# Editing a minibinder against a Morganella copper-transport protein

The target is the copper ABC transporter substrate-binding protein from Morganella.

Target sequence: MRLSLIITLLTGMAAFSLPASANETHHTASAPATAVSQQVTDAVGTVRGIDAKNKKITIDHDAIASLGWPAMRMRFTYTEDAPQFTDLKEGDKVSFSFIQQENISLLQSISVR

Starting binder sequence: MSQLEKLVKMLRQMRNIINQIQRNMARLEAVLEFEASSDMRRRRAEYYLSRIASLHANLESFARAFRRMLRRYLASQ

All structures and binding effects here come from computation, not measurement.

## The binder's helices opposite target W69, R73 and I104

Problem: Binder L55, on helix 2, rests against target N103 and I104. True or false: the L55V design is predicted to outperform the starting binder.

Solution: False, it is predicted to underperform. Valine only grazes target I104, and the binder shifts, losing links to target K56, E102 and N103 while gaining a hydrogen bond to N54. The shorter side chain probably lacks leucine's reach.

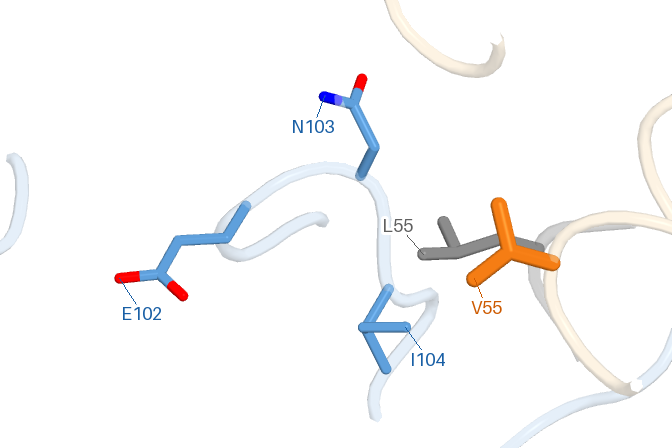
L55V beside target E102, N103 and I104, with the old side chain gray, the new one orange and target residues blue. Here and below, any dashes link polar atoms that lie close in one sampled model; the text goes by what most predictions agree on, which may be fewer bonds.

Problem: Binder Q13, on helix 1, hydrogen-bonds to target Q100, while binder F62, on helix 2, nestles against target W69, M72 and M74. Should the pair Q13L and F62M be avoided?

Solution: Yes, predicted binding drops. M62 keeps the same partners and L13 meets target W69, but the Q100 bond goes and the binder moves. Losing either the aromatic ring or the polar group could be responsible.

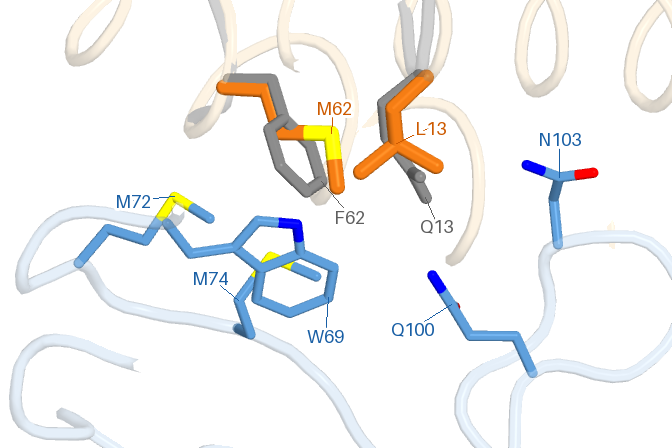
Q13L and F62M near target W69, M72, M74 and Q100, with the old binder laid onto the new pose.

Problem: Binder S61, on helix 2, hydrogen-bonds to the backbone of target R73. Is the S61F design expected to bind worse?

Solution: Yes, far worse in the prediction, which finds no reliable placement for the binder. Phenylalanine's side chain cannot form that bond and may be too bulky so near the target's strand.

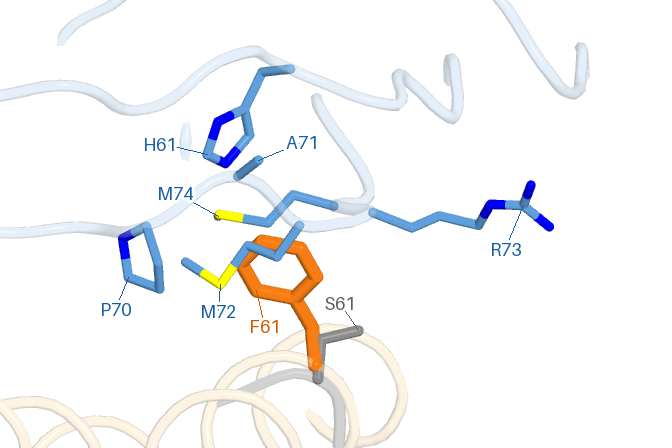
S61F laid onto the earlier design's pose, near target M72, R73 and M74.

Problem: Suppose the starting binder acquires Q13D, replacing the glutamine that bonds to target Q100. Which direction would predicted binding move?

Solution: Upward, most likely. The binder settles differently, and D13 hydrogen-bonds to target W69. A carboxylate plausibly suits the NH of the tryptophan ring. This becomes the best design so far, and Q13D is carried forward.

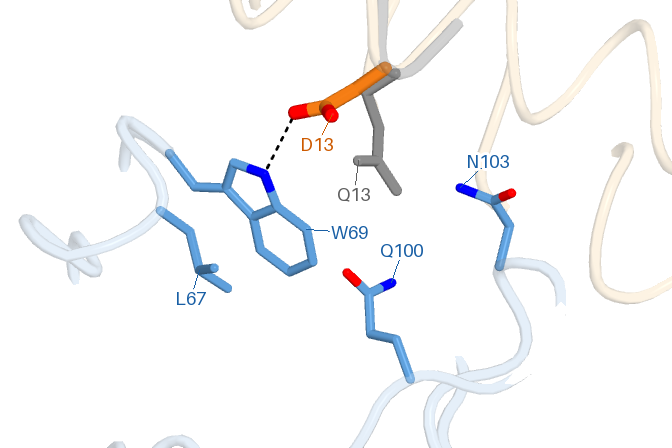
Q13D with target L67, W69, Q100 and N103.

## The target's E102 loop and the binder's periphery

Problem: Binder Q20, on helix 1, lies against target E102 and N103, and binder A53, on helix 2, brushes target R75. After Q20S and A53E, does predicted binding go down?

Solution: No, it goes up instead, and both edits are kept. S20 hydrogen-bonds to target N103 and the E102 backbone, while E53 has no lasting partner. In the shifted pose, binder R51 meets target I104 and binder R68 bonds to the backbone of target A71. A small polar residue may fit the loop better, though neither edit is tested alone.

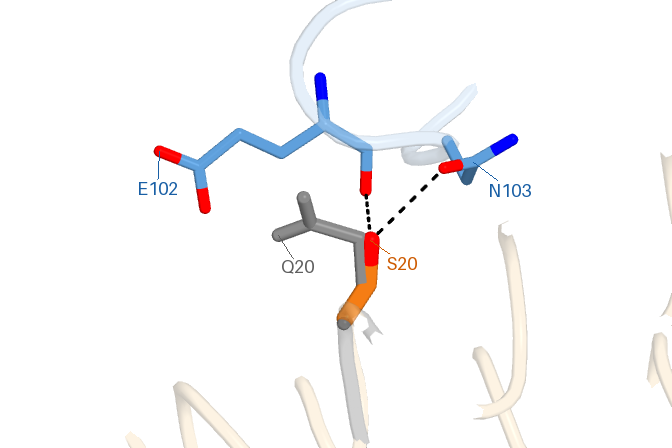
Q20S beside target E102 and N103, with the old binder laid onto the new pose.

Problem: Binder R23, on helix 1, skims target E102, and binder R68, on helix 2, bonds to the backbone of target A71. What verdict would you give R23H with R68F?

Solution: Unfavourable; predicted binding goes down. H23 still skims target E102, but F68 finds no stable contact. The binder shifts, and its R27 loses a salt bridge to target E102. Removing both arginines may weaken polar attraction, but their effects cannot be separated.

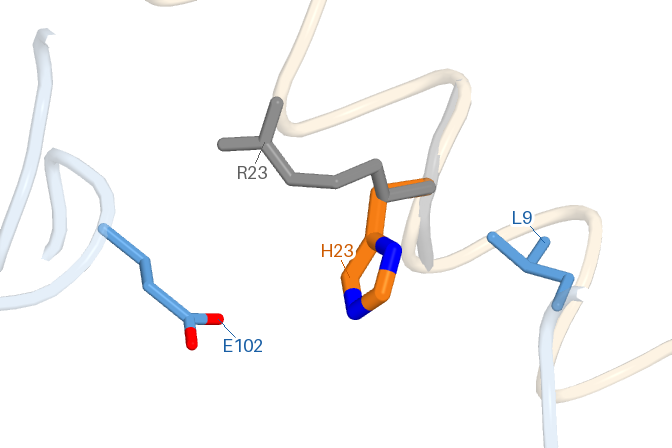
R23H near target L9 and E102, with the old binder laid onto the new pose.

Problem: Binder M40, on helix 2, has no consistent contact with the target. True or false: M40E is predicted to outperform the best design so far.

Solution: False, the two are predicted to tie, so the edit is left behind. E40 also lacks a partner, which probably explains the tie. The pose shifts and binder R68 loses its bond to target A71 at no evident cost.

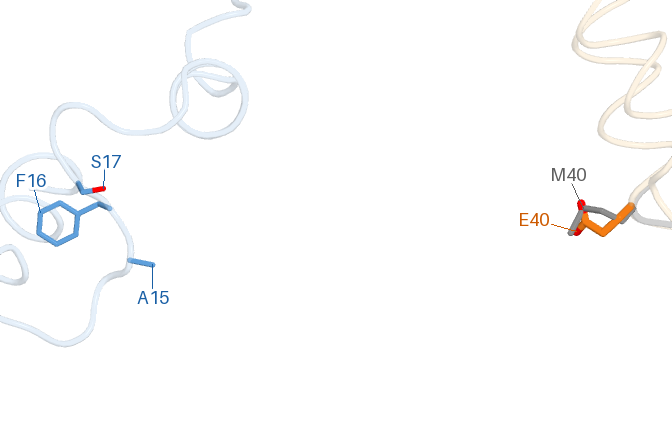
M40E with target A15, F16 and S17.

## In and around the target's N103 loop

Problem: Binder N58, on helix 2, touches target M74 and hydrogen-bonds to the R75 backbone. Binder F34, on helix 1, has no regular target partner. Should F34W with N58Q be avoided?

Solution: Yes, predicted binding drops sharply. W34 stays unengaged. Q58 still touches target M74 but bonds to the N103 backbone instead, and the shifted binder loses A57's contact with target R75. Glutamine's extra length may spoil the fit along the strand, although it is not tested alone.

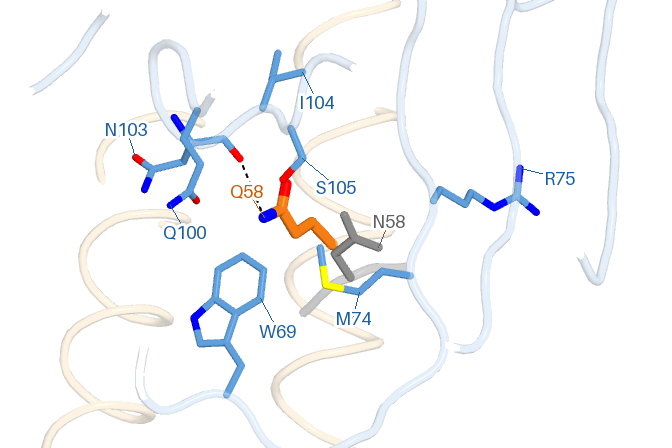
N58Q among target M74, R75, N103 and I104.

Problem: L55R replaces the binder leucine that sits against target N103 and I104. Is this design expected to bind worse?

Solution: Yes, predicted binding is far worse. R55 scarcely reaches target E102 and I104. The binder moves, and despite new contacts elsewhere, its S20 loses its hydrogen bonds and its I17 leaves target N103. A long, charged side chain probably fits poorly where leucine packs.

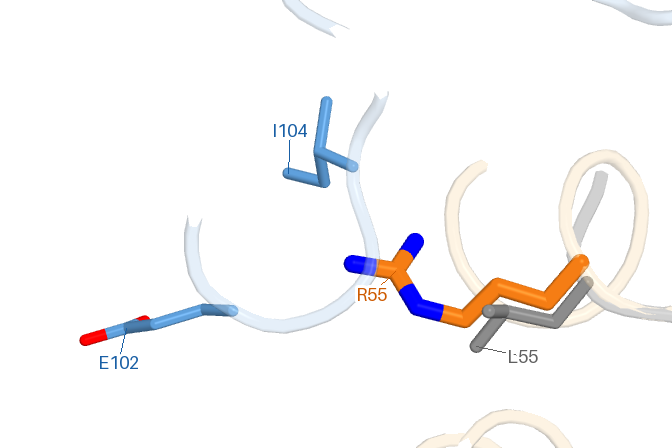
L55R near target E102 and I104, with the old binder laid onto the new pose.

Problem: Binder N16, on helix 1, grazes target N103, while binder Y48, on helix 2, makes no lasting target contact. If the best design so far acquires N16Q and Y48L, which way would predicted binding move?

Solution: Probably nowhere; it stays flat, and neither edit is kept. The pose shifts, but Q16 still grazes target N103 and L48 remains unengaged, suggesting that both positions are peripheral.

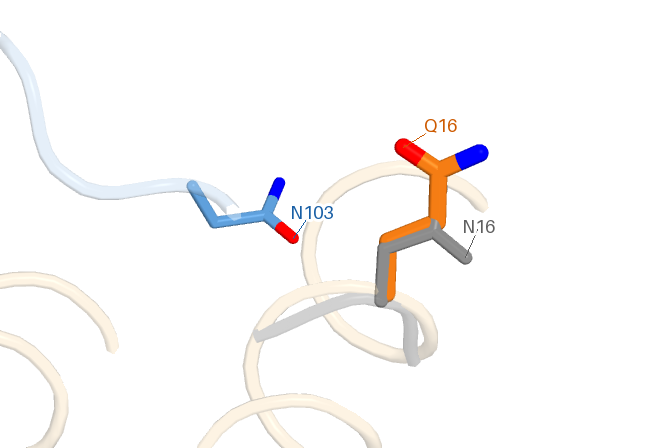
N16Q beside target N103.

Problem: N16Q, at the binder's light contact with target N103, now comes with F34H, where the old ring has no steady partner. Does predicted binding go down?

Solution: No, it stays level, and the pair is set aside. Although the binder moves, neither position changes its involvement with the target, which likely accounts for the result.

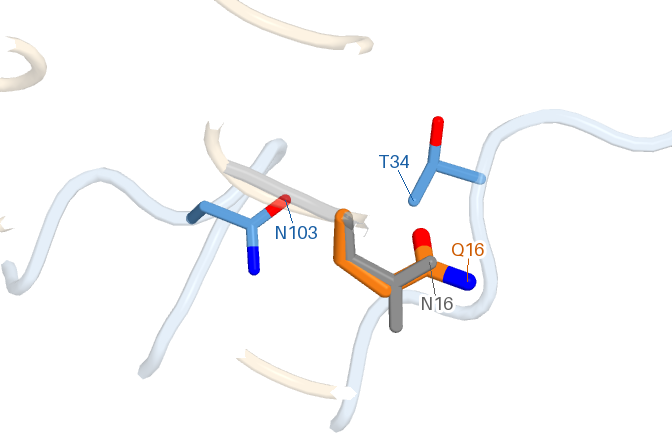
N16Q near target T34 and N103, with the old binder laid onto the new pose.

## The target's strands and neighbouring loops

Problem: Binder M10, on helix 1, leans on target W69 and P70, and binder S54, on helix 2, hydrogen-bonds to target K56. What verdict would you give M10S with S54T?

Solution: Neutral; predicted binding is flat, so the pair is not adopted. T54 keeps the bond and adds packing against target R75 and I104. S10 loses its hold, and in the shifted pose binder M1, D13 and A57 lose contacts too. A gain and a loss may be cancelling.

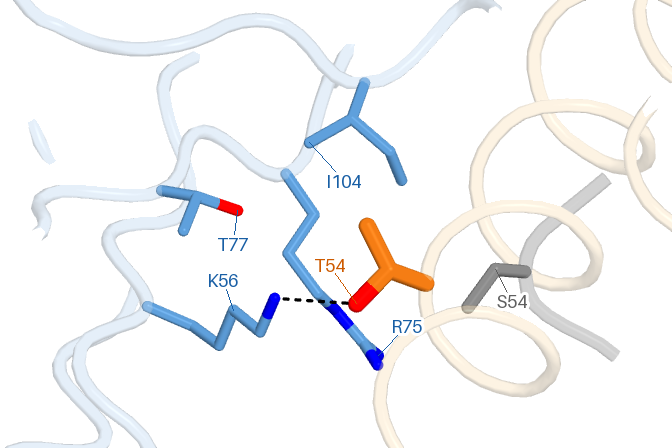
S54T among target K56, R75, T77 and I104.

Problem: Binder R27, on helix 1, forms a salt bridge with target E102, and binder S61 bonds to the backbone of target R73. True or false: R27M with S61N is predicted to outperform the best design so far.

Solution: False, the prediction is a tie, and neither edit is kept. M27 gives up the bridge, while N61 retains the backbone bond and also rests against target R73. Either the bridge matters little or the new packing makes up for it.

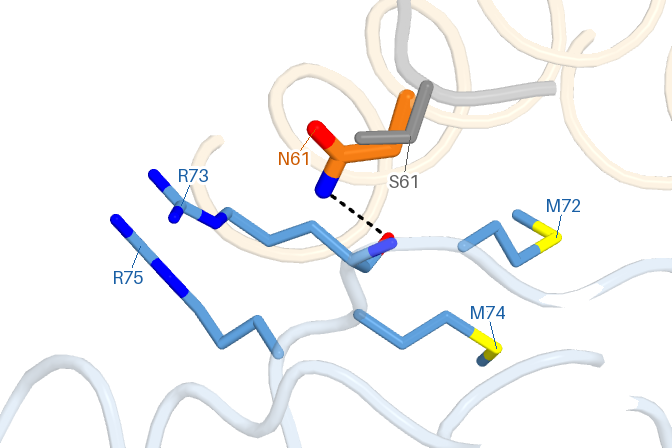
S61N beside target M72, R73, M74 and R75.

Problem: L55I puts an isomer in place of the binder leucine that contacts target N103 and I104. Should it be avoided?

Solution: Yes, predicted binding drops. I55 keeps target I104 but not N103, and the hydrogen bonds from binder S20 to target N103 and binder S54 to target K56 give way to simple packing. Like valine, isoleucine branches close to the backbone, so shape seems to matter as well as size.

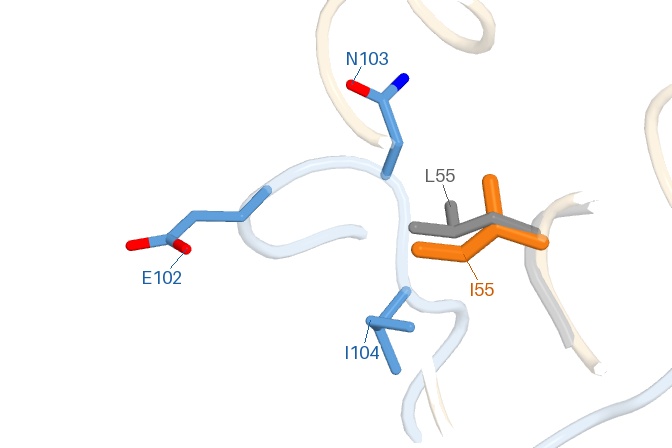
L55I with target E102, N103 and I104.

Problem: Binder N16 lightly touches target N103, and binder S54 bonds to target K56. Is a design with N16G and S54T expected to bind worse?

Solution: No, it is predicted to bind better, and both edits are carried forward. G16 stays marginal, while T54 keeps the bond and presses against target R75 and I104. Binder A57 and N58 lose packing on target R75 and M74, respectively. Threonine's added methyl group may fill a gap, though this pair alone cannot establish that.

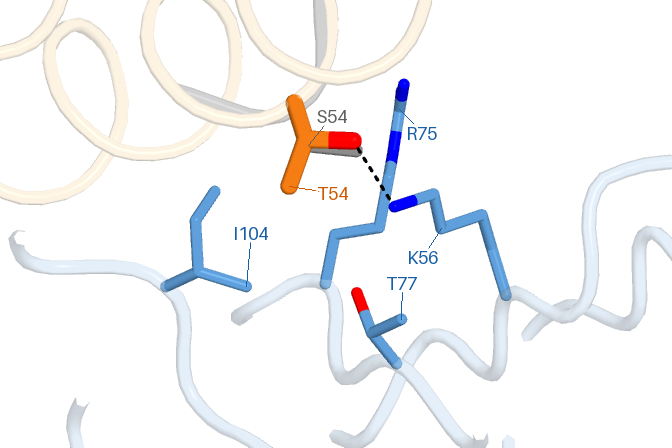
S54T with target K56, R75, T77 and I104.

## Along the binder's first helix

Problem: Binder K6 just reaches target G68, and binder I17 lies against target N103. If the best design so far acquires K6L and I17Y, which direction would predicted binding move?

Solution: Probably nowhere, and the edits are not kept. L6 settles against target G68 as binder M1 leaves it, Y17 keeps target N103, and binder N58 regains target M74. The exchange looks roughly even.

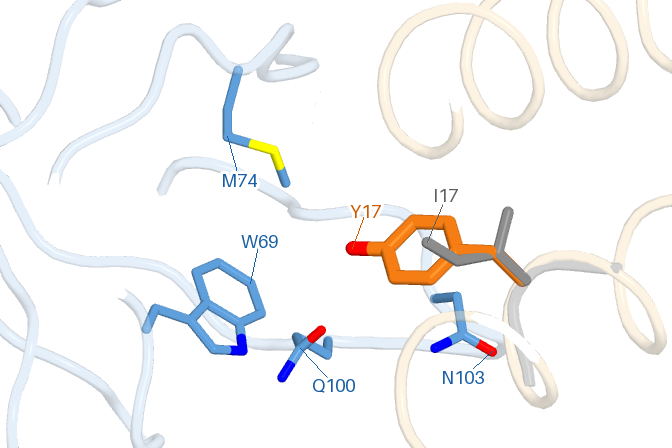
I17Y near target W69, M74, Q100 and N103, with the old binder laid onto the new pose.

Problem: Binder G16 hardly meets target N103, and binder F34 has no stable target contact. After G16Q and F34H, does predicted binding go down?

Solution: No, it stays level, and the best design so far stands. Q16 remains marginal, H34 is unengaged, and binder N58 regains target M74. This design differs from the earlier one with N16Q and F34H only by T54, which points to threonine rather than glycine as the source of the predicted gain from N16G with S54T.

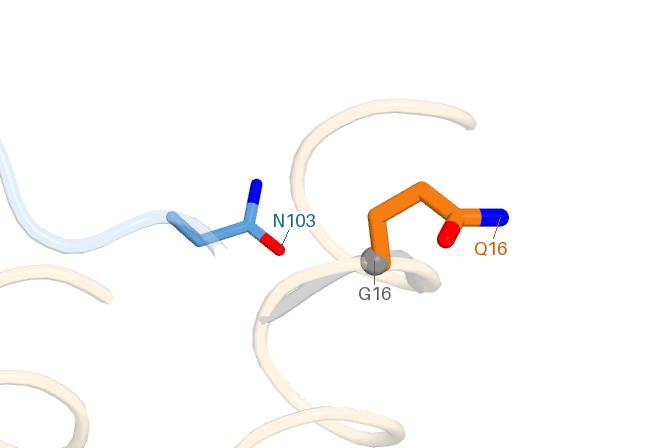
G16Q beside target N103, with the old binder laid onto the new pose.

Problem: Binder M10 now rests on target P70, while binder G16 skims target N103. What verdict would you give M10Y with G16L?

Solution: Strongly unfavourable; predicted binding goes far down. Both positions keep their contacts and binder N58 regains target M74, but binder M1 leaves target G68 and binder D13 loses its bond to target W69. Tyrosine may crowd this loop, but the contacts do not explain so large a drop, and L16 could share the blame.

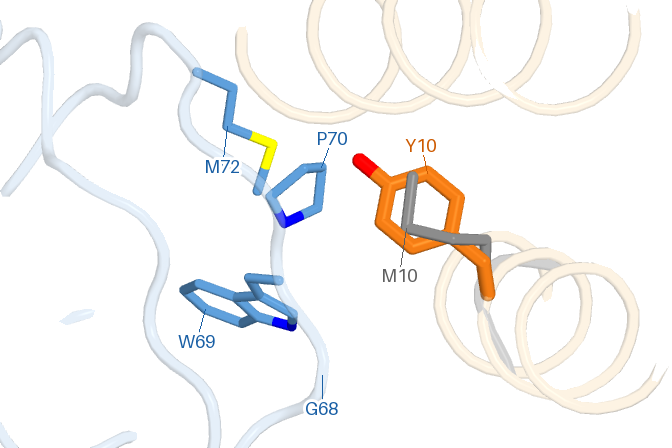
M10Y near target G68, W69, P70 and M72, with the old binder laid onto the new pose.

## The whole interface

The best design overall carries Q13D, N16G, Q20S, A53E and S54T, and is predicted to bind far better than the start.

Final sequence: MSQLEKLVKMLRDMRGIINSIQRNMARLEAVLEFEASSDMRRRRAEYYLSRIETLHANLESFARAFRRMLRRYLASQ

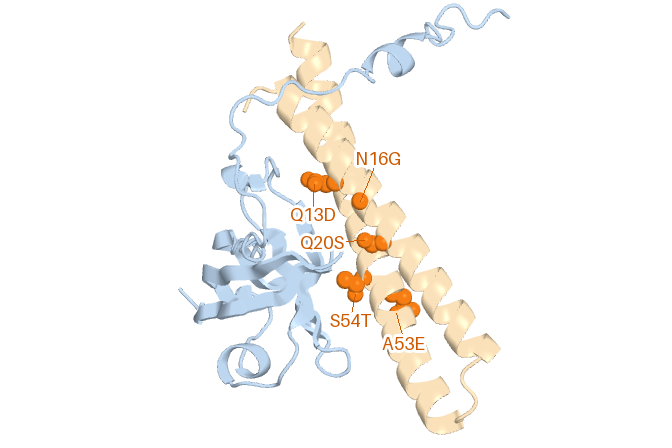
The final complex, with the target pale blue, the binder pale orange and side chains that differ from the start as orange spheres.

On binder helix 1, the predictions favor short polar side chains at two sites: D13 bonding to target W69, and S20 bonding to the target's E102–N103 loop, although S20 is only introduced alongside E53. Binder M10 covers target P70. Binder R23, R27 and R51 form salt bridges with target E102, though R27 appears replaceable when paired with S61N.

On helix 2, they favor threonine at 54, which bonds to target K56 while packing against R75 and I104, and leucine at 55, against target N103 and I104. Binder positions 58 and 61 suit compact hydrogen-bonding residues that meet the backbone of target R75 and R73: asparagine at 58, and serine or perhaps asparagine at 61. Binder F62 supplies an aromatic ring for the nonpolar patch of target W69, M72 and M74.

The predictions argue against valine, isoleucine or arginine at binder position 55 and phenylalanine at 61. They also disfavor the pairs Q13L with F62M, R23H with R68F, F34W with N58Q, and M10Y with G16L. Overall, they favor short hydrogen-bonding side chains around closely fitted nonpolar ones.